# Interface mutations in a minibinder against a bacterial DUF1810 protein

The starting design is a helical minibinder of 90 residues that lays its first helix across a bacterial DUF1810 domain-containing protein.

Target sequence: MSTDRFLTAQAKPHAGYATALRELRAGEKVSHWIWYIFPQLAGMGRSDVAIRFALDDADEAREYLAEPTLRARLTEAVATVHTQMQPPRSIPLRTLMGGGIDAMKLVSSLTLFEYVSRGNPDCSTLLAHAEAVLAVATVQGYPRCAFTLAALARG

Starting design: SEKEEELLEMQATAQTLFQLIAEAIYEYESEDGDPEEYKRLVKEIIKVAKENPELVKAFFEFLEEIDEDDEDLGDLGVLNPKFMRYLRRR

On binder helix 1, Leu8, Glu9, Ala12 and Gln15 meet the target helix spanning Ala146 to Arg154, while Gln19, Leu20 and Glu23 follow the target loop from Met44 to Ser47. Helix 2 faces target Arg46 and Asp48, and a binder loop and helix 4 reach target Arg94, Ile101, Met104 and Tyr142.

All structures and effects on binding are computed predictions, not measurements. Each mutant is made from, and compared with, the best design so far, called the baseline.

## Q15L and E37R

With Q15L in helix 1 and E37R in helix 2, predicted binding is much weaker. Binder Gln15 hydrogen-bonds to the backbone of target Ala146 and Phe147, which a leucine side chain cannot do. Arginine should suit target Asp48 better than the like-charged glutamate, so suspicion falls on Q15L, but the mutant has no reliable pose to confirm this.

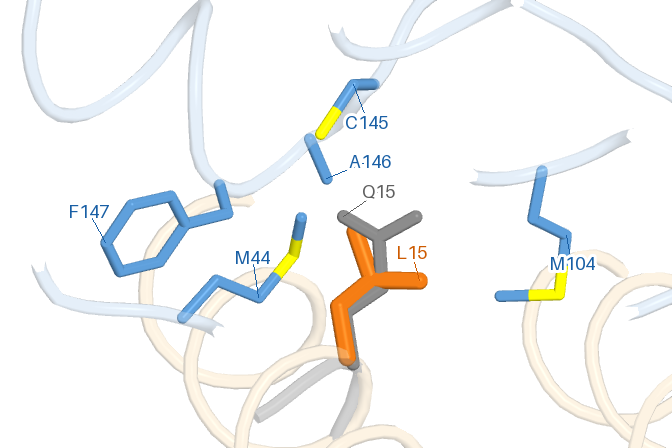
Q15L overlaid on the baseline pose near target Ala146 and Phe147, with the old side chain gray, the new one orange and target residues blue. Only one of the repeated predictions is pictured each time, with dashes for its possible hydrogen bonds; the text counts only contacts that most of the models share.

## D75N and V78I

Pairing the loop mutation D75N with V78I in helix 4 is expected to give a much weaker binder. Both original residues engage target Arg94, Asp75 through a salt bridge and Val78 through packing. Losing the charge or adding bulk could be responsible, although the mutant's placement is too uncertain to tell.

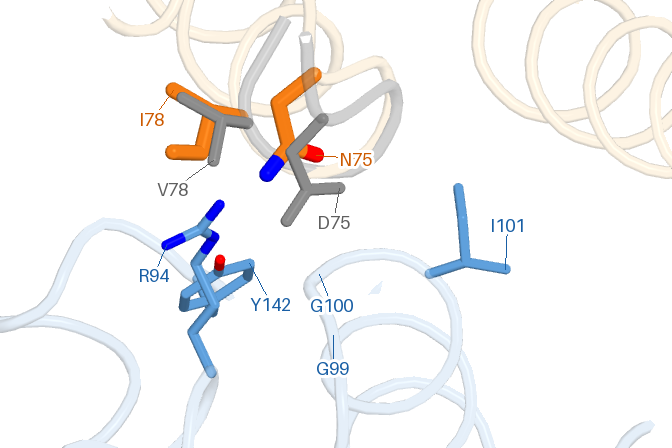
D75N and V78I beside target Arg94, Gly100 and Ile101.

## T16K

T16K alone, in helix 1, makes predicted binding much weaker. Binder Thr16 only grazes target Gly43, Met44, Arg46 and Phe147. No dependable complex emerges with lysine, plausibly because its positive charge is unwelcome between hydrophobic side chains and an arginine.

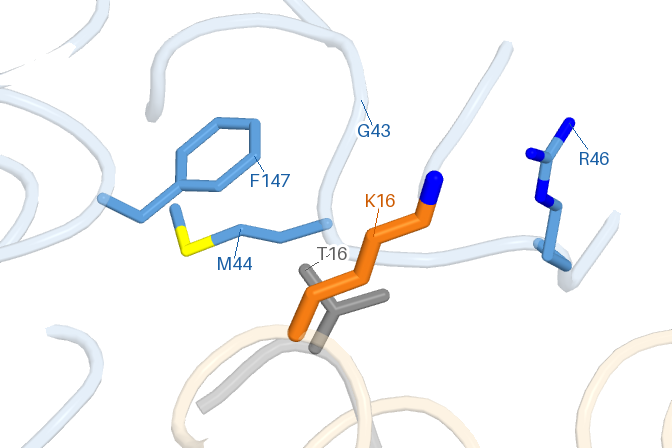
T16K among target Gly43, Met44, Arg46 and Phe147.

## T16Q and Q19W

The helix 1 mutations T16Q and Q19W leave predicted binding about the same, and neither is kept. Binder Gln16 hydrogen-bonds to the backbone of target Gly43 and rests against Met44 and Phe147. Binder Trp19 retains glutamine's contacts with target Met44 and Gly45 and adds Gln40, Met104 and Lys105. Losses elsewhere, including a hydrogen bond to the backbone of target Asp48, may offset the broader packing.

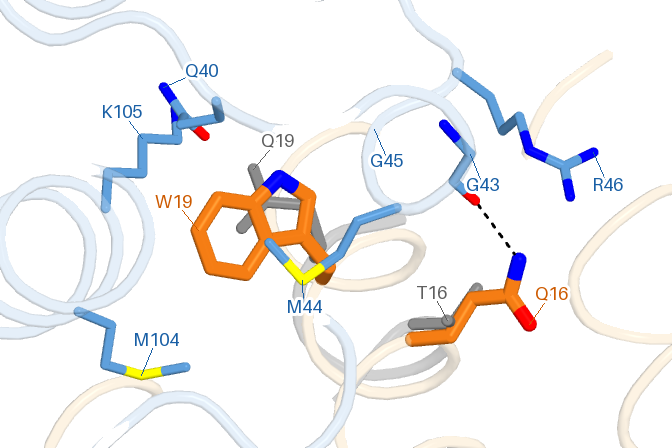
Q19W and T16Q with target Gln40, Gly43, Met44, Met104 and Lys105.

## T16M

The T16M mutant is expected to bind about as well as the baseline, which remains the starting design. Methionine settles against target Met44 and Phe147, which threonine hardly reaches. Compared with the similarly long lysine, it suggests that this position tolerates length more readily than positive charge.

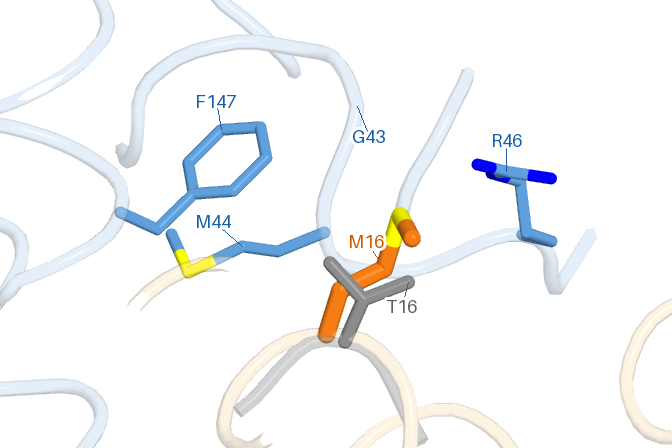
T16M next to target Met44 and Phe147.

## E37Q and G74H

Predicted binding is stronger with E37Q in helix 2 and G74H in the loop, and both enter the baseline. Binder Glu37 holds a negative charge close to target Asp48, whereas Gln37 keeps the packing and hydrogen-bonds to that aspartate. Binder His74 only brushes target Arg94, where glycine has no lasting contact. Relief of repulsion is the likelier explanation, though neither mutation is tested alone.

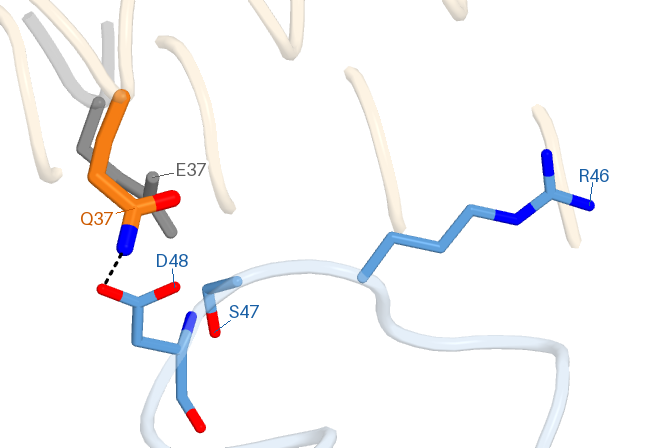
E37Q beside target Arg46, Ser47 and Asp48.

## L41M

L41M, in helix 2, is expected to produce a much weaker binder. Leucine lies against target Arg46, and methionine keeps that contact while adding Ser47. Elsewhere, binder Gln19 and Asp72 lose packing on target Lys105 and Arg94, respectively. These modest shifts do not readily explain so large a decline.

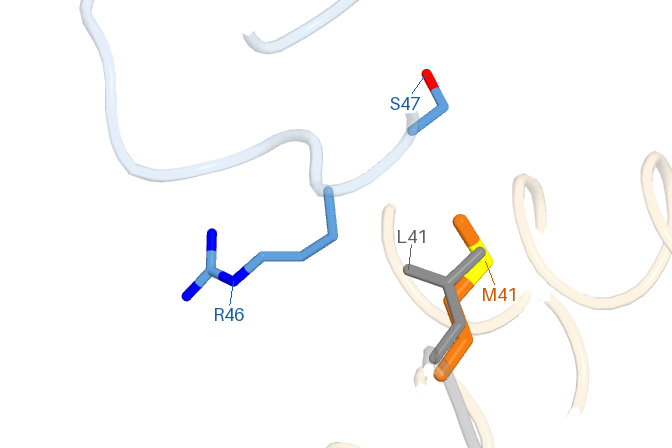
L41M with target Arg46 and Ser47.

## L41R, E44V and V78A

Combining L41R and E44V in helix 2 with V78A in helix 4 gives much weaker predicted binding. In the baseline, binder Leu41 packs against target Arg46 and binder Glu44 forms a salt bridge with it. The mutant cannot be placed reliably, but removing an acid and adding a base probably repels that arginine. Alanine also offers target Arg94 less surface than valine.

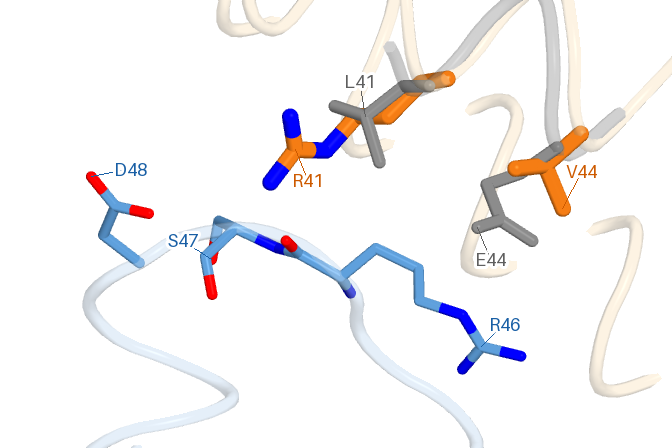
L41R and E44V near target Arg46, Ser47 and Asp48.

## L8I, E27I and D72E

The mutant carrying L8I and E27I in helix 1 and D72E in the loop is expected to be a weaker binder. Binder Leu8 nestles against target Ala146, Leu149 and Ala150, while isoleucine merely skims the alanines. Binder Glu72 loses aspartate's salt bridge to target Arg94, and position 27 gives up a marginal contact with target Ser47. Preserving hydrophobicity or charge seems insufficient when shape changes.

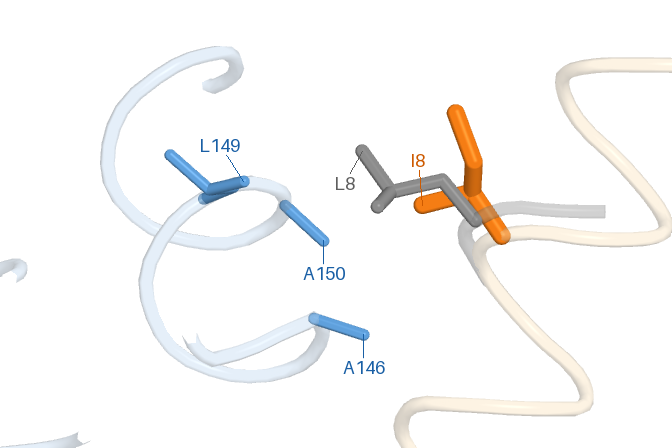
L8I facing target Ala146, Leu149 and Ala150.

## L8W, Q11M and A12S

Together, L8W, Q11M and A12S in helix 1 make predicted binding much weaker. Binder Leu8 and Ala12 fit against the target helix, the latter on Phe147, while binder Gln11 is peripheral. Tryptophan may be too bulky, or serine too polar, for this surface, but the mutant's pose is unresolved.

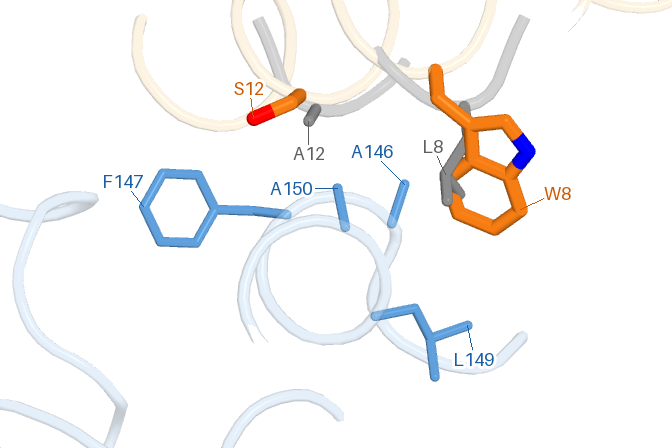
L8W and A12S along target Ala146, Phe147, Leu149 and Ala150.

## Q11N and E23Q

A much weaker binder is expected from Q11N with E23Q, both in helix 1. Binder Gln11 scarcely meets target Ala146, whereas binder Glu23 hydrogen-bonds to target Ser47 and the backbone of Arg46 and Ser47. An amide may accept these bonds less well than a carboxylate. With no trustworthy pose and two mutations, this remains an inference.

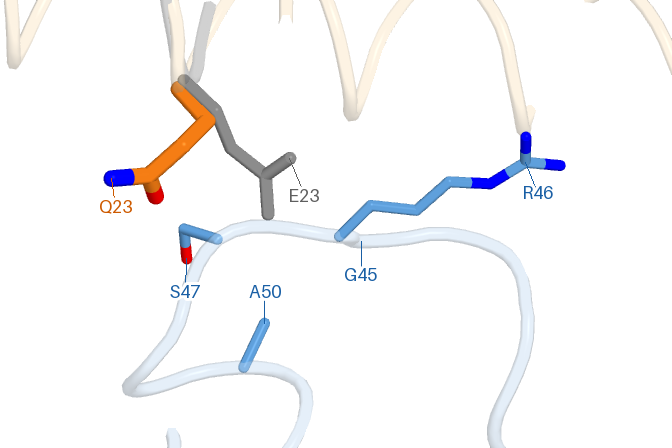
E23Q overlaid on the baseline pose near target Gly45, Arg46 and Ser47.

## Q19M

With Q19M alone, in helix 1, predicted binding is much stronger, and this mutant becomes the baseline. Methionine retains glutamine's packing on target Met44 and Lys105 and adds Ile101. A flexible nonpolar chain probably fits this largely hydrophobic patch without the cost of burying an amide. The bulkier tryptophan, tried alongside T16Q, does not pack against Ile101.

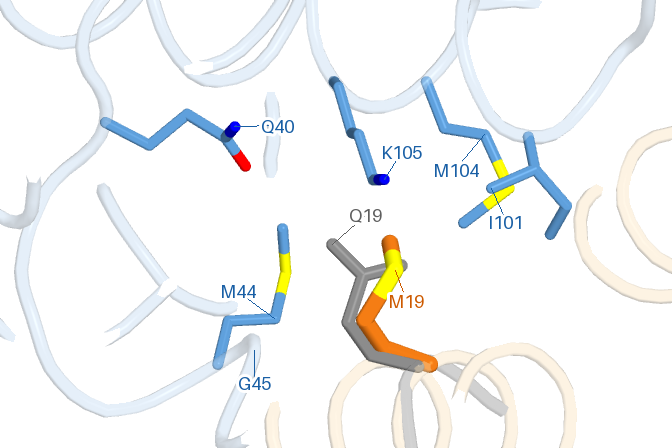
Q19M among target Met44, Ile101, Met104 and Lys105.

## E27G and E44S

E27G in helix 1 and E44S in helix 2 lead to weaker predicted binding. Short, neutral serine cannot maintain the salt bridge from binder Glu44 to target Arg46. Glycine removes only a faint contact with target Ser47 but may loosen the helix. Binder Gln37 also loses a hydrogen bond to target Asp48, so several effects may contribute.

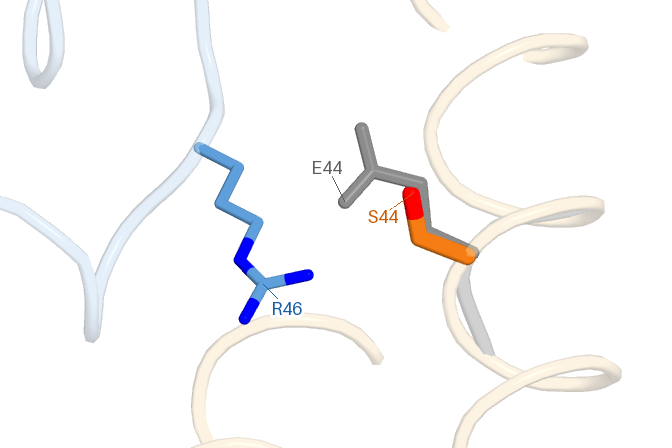
E44S opposite target Arg46.

## Q15M and Q37R

The mutant with Q15M in helix 1 and Q37R in helix 2 is expected to be a much weaker binder. Binder Met15 packs against target Met44, Met104, Cys145 and Phe147 but forfeits glutamine's hydrogen bonds to the target backbone. Binder Arg37 trades hydrogen bonds to target Asp48 for a salt bridge. The new contacts apparently do not compensate, although both mutants lacking Gln15 also carry Arg37, so the causes cannot be separated.

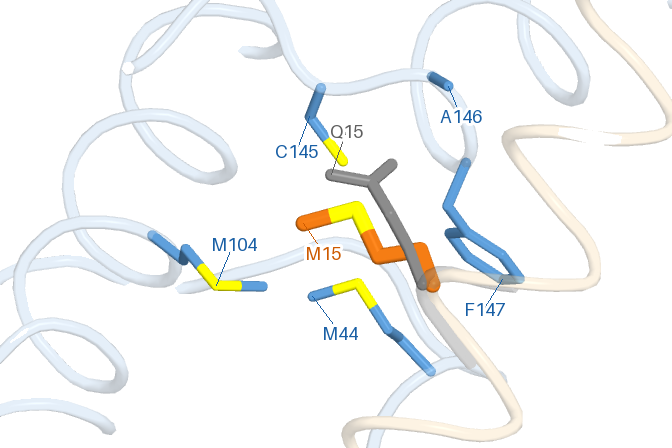
Q15M with target Met44, Met104, Cys145, Ala146 and Phe147.

## E9I, Q11E and L20Y

Predicted binding is weaker when helix 1 carries E9I, Q11E and L20Y. Binder Ile9 abandons the salt bridge to target Arg154, and position 11 stays peripheral. Binder Tyr20 keeps leucine's packing on target Arg46 and adds hydrogen bonds to it and to the Gly43 backbone. The lost charge pair may outweigh these additions.

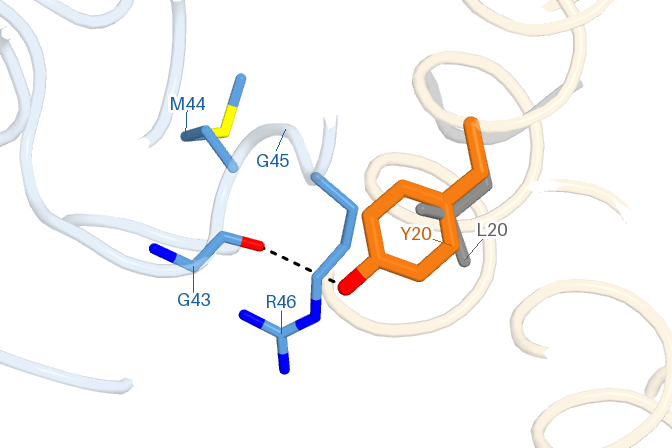
L20Y beside target Gly43, Gly45 and Arg46.

## T16I, N80L and P81M

T16I in helix 1, with N80L and P81M in helix 4, is expected to give a stronger binder, and all three are carried forward. Binder Ile16 turns a glancing contact with target Phe147 into packing. Binder Leu80 replaces a polar amide against target Met104, and binder Met81 extends proline's contact with target Tyr142 to Pro143. Better hydrophobic matching is a plausible shared cause, but no single mutation can be credited.

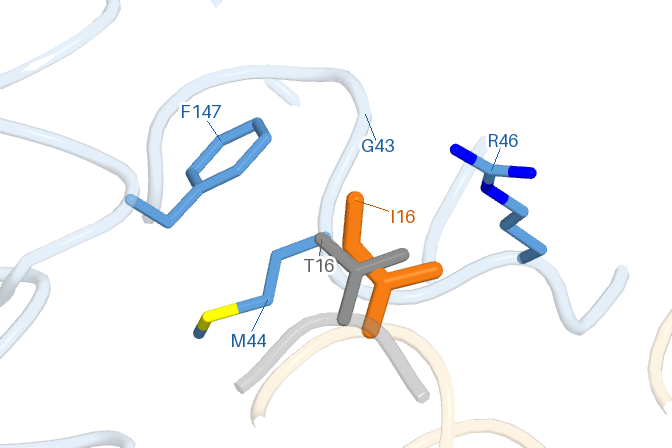
T16I near target Met44 and Phe147.

## I16L, R40I and D75Y

With I16L in helix 1, R40I in helix 2 and D75Y in the loop, predicted binding is much weaker. Binder Leu16 keeps target Phe147 and adds Met44. Binder Ile40, however, loses arginine's salt bridge to target Asp48 and hydrogen bond to the Arg46 backbone. Binder Tyr75 rests on target Arg94 without aspartate's salt bridge or its bond to the Gly100 backbone. These polar losses probably dominate.

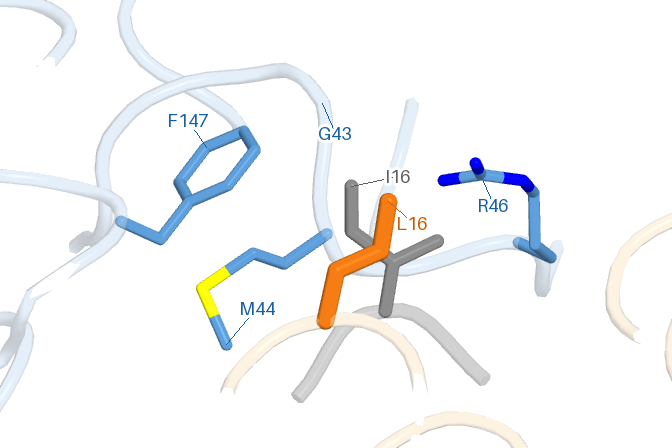
I16L among target Gly43, Met44, Arg46 and Phe147.

## The final design and what the target favors

The best design carries T16I, Q19M, E37Q, G74H, N80L and P81M. Its interface is confidently modelled, and its predicted binding is much stronger than that of the starting design.

Final design: SEKEEELLEMQATAQILFMLIAEAIYEYESEDGDPEQYKRLVKEIIKVAKENPELVKAFFEFLEEIDEDDEDLHDLGVLLMKFMRYLRRR

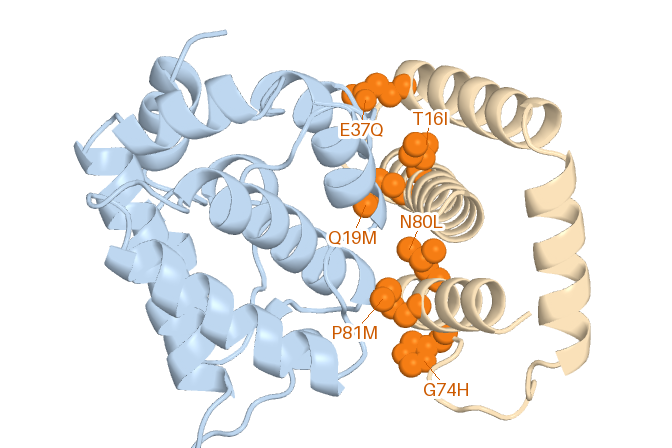
The final complex, with the target pale blue, the binder pale orange and the mutated side chains as orange spheres.

The predictions favor nonpolar side chains against target Met44, Ile101, Met104, Tyr142 and Phe147. Binder Met19 has the clearest support, while Ile16, Leu80 and Met81 are supported as a group. Opposite target Asp48, neutral Gln37 appears preferable to either charged residue tried.

They also favor keeping the binder's polar anchors, though this evidence comes from combined mutations: Gln15 and Glu23 for the target backbone, Arg40 for target Asp48, Glu44 for target Arg46, Glu9 for target Arg154, and Asp72 and Asp75 for target Arg94. Binder Leu8, Ala12 and Leu41 are best left as they are. The changes to avoid are lysine at position 16, methionine at position 41 and, more tentatively, extra packing bought at the cost of these anchors.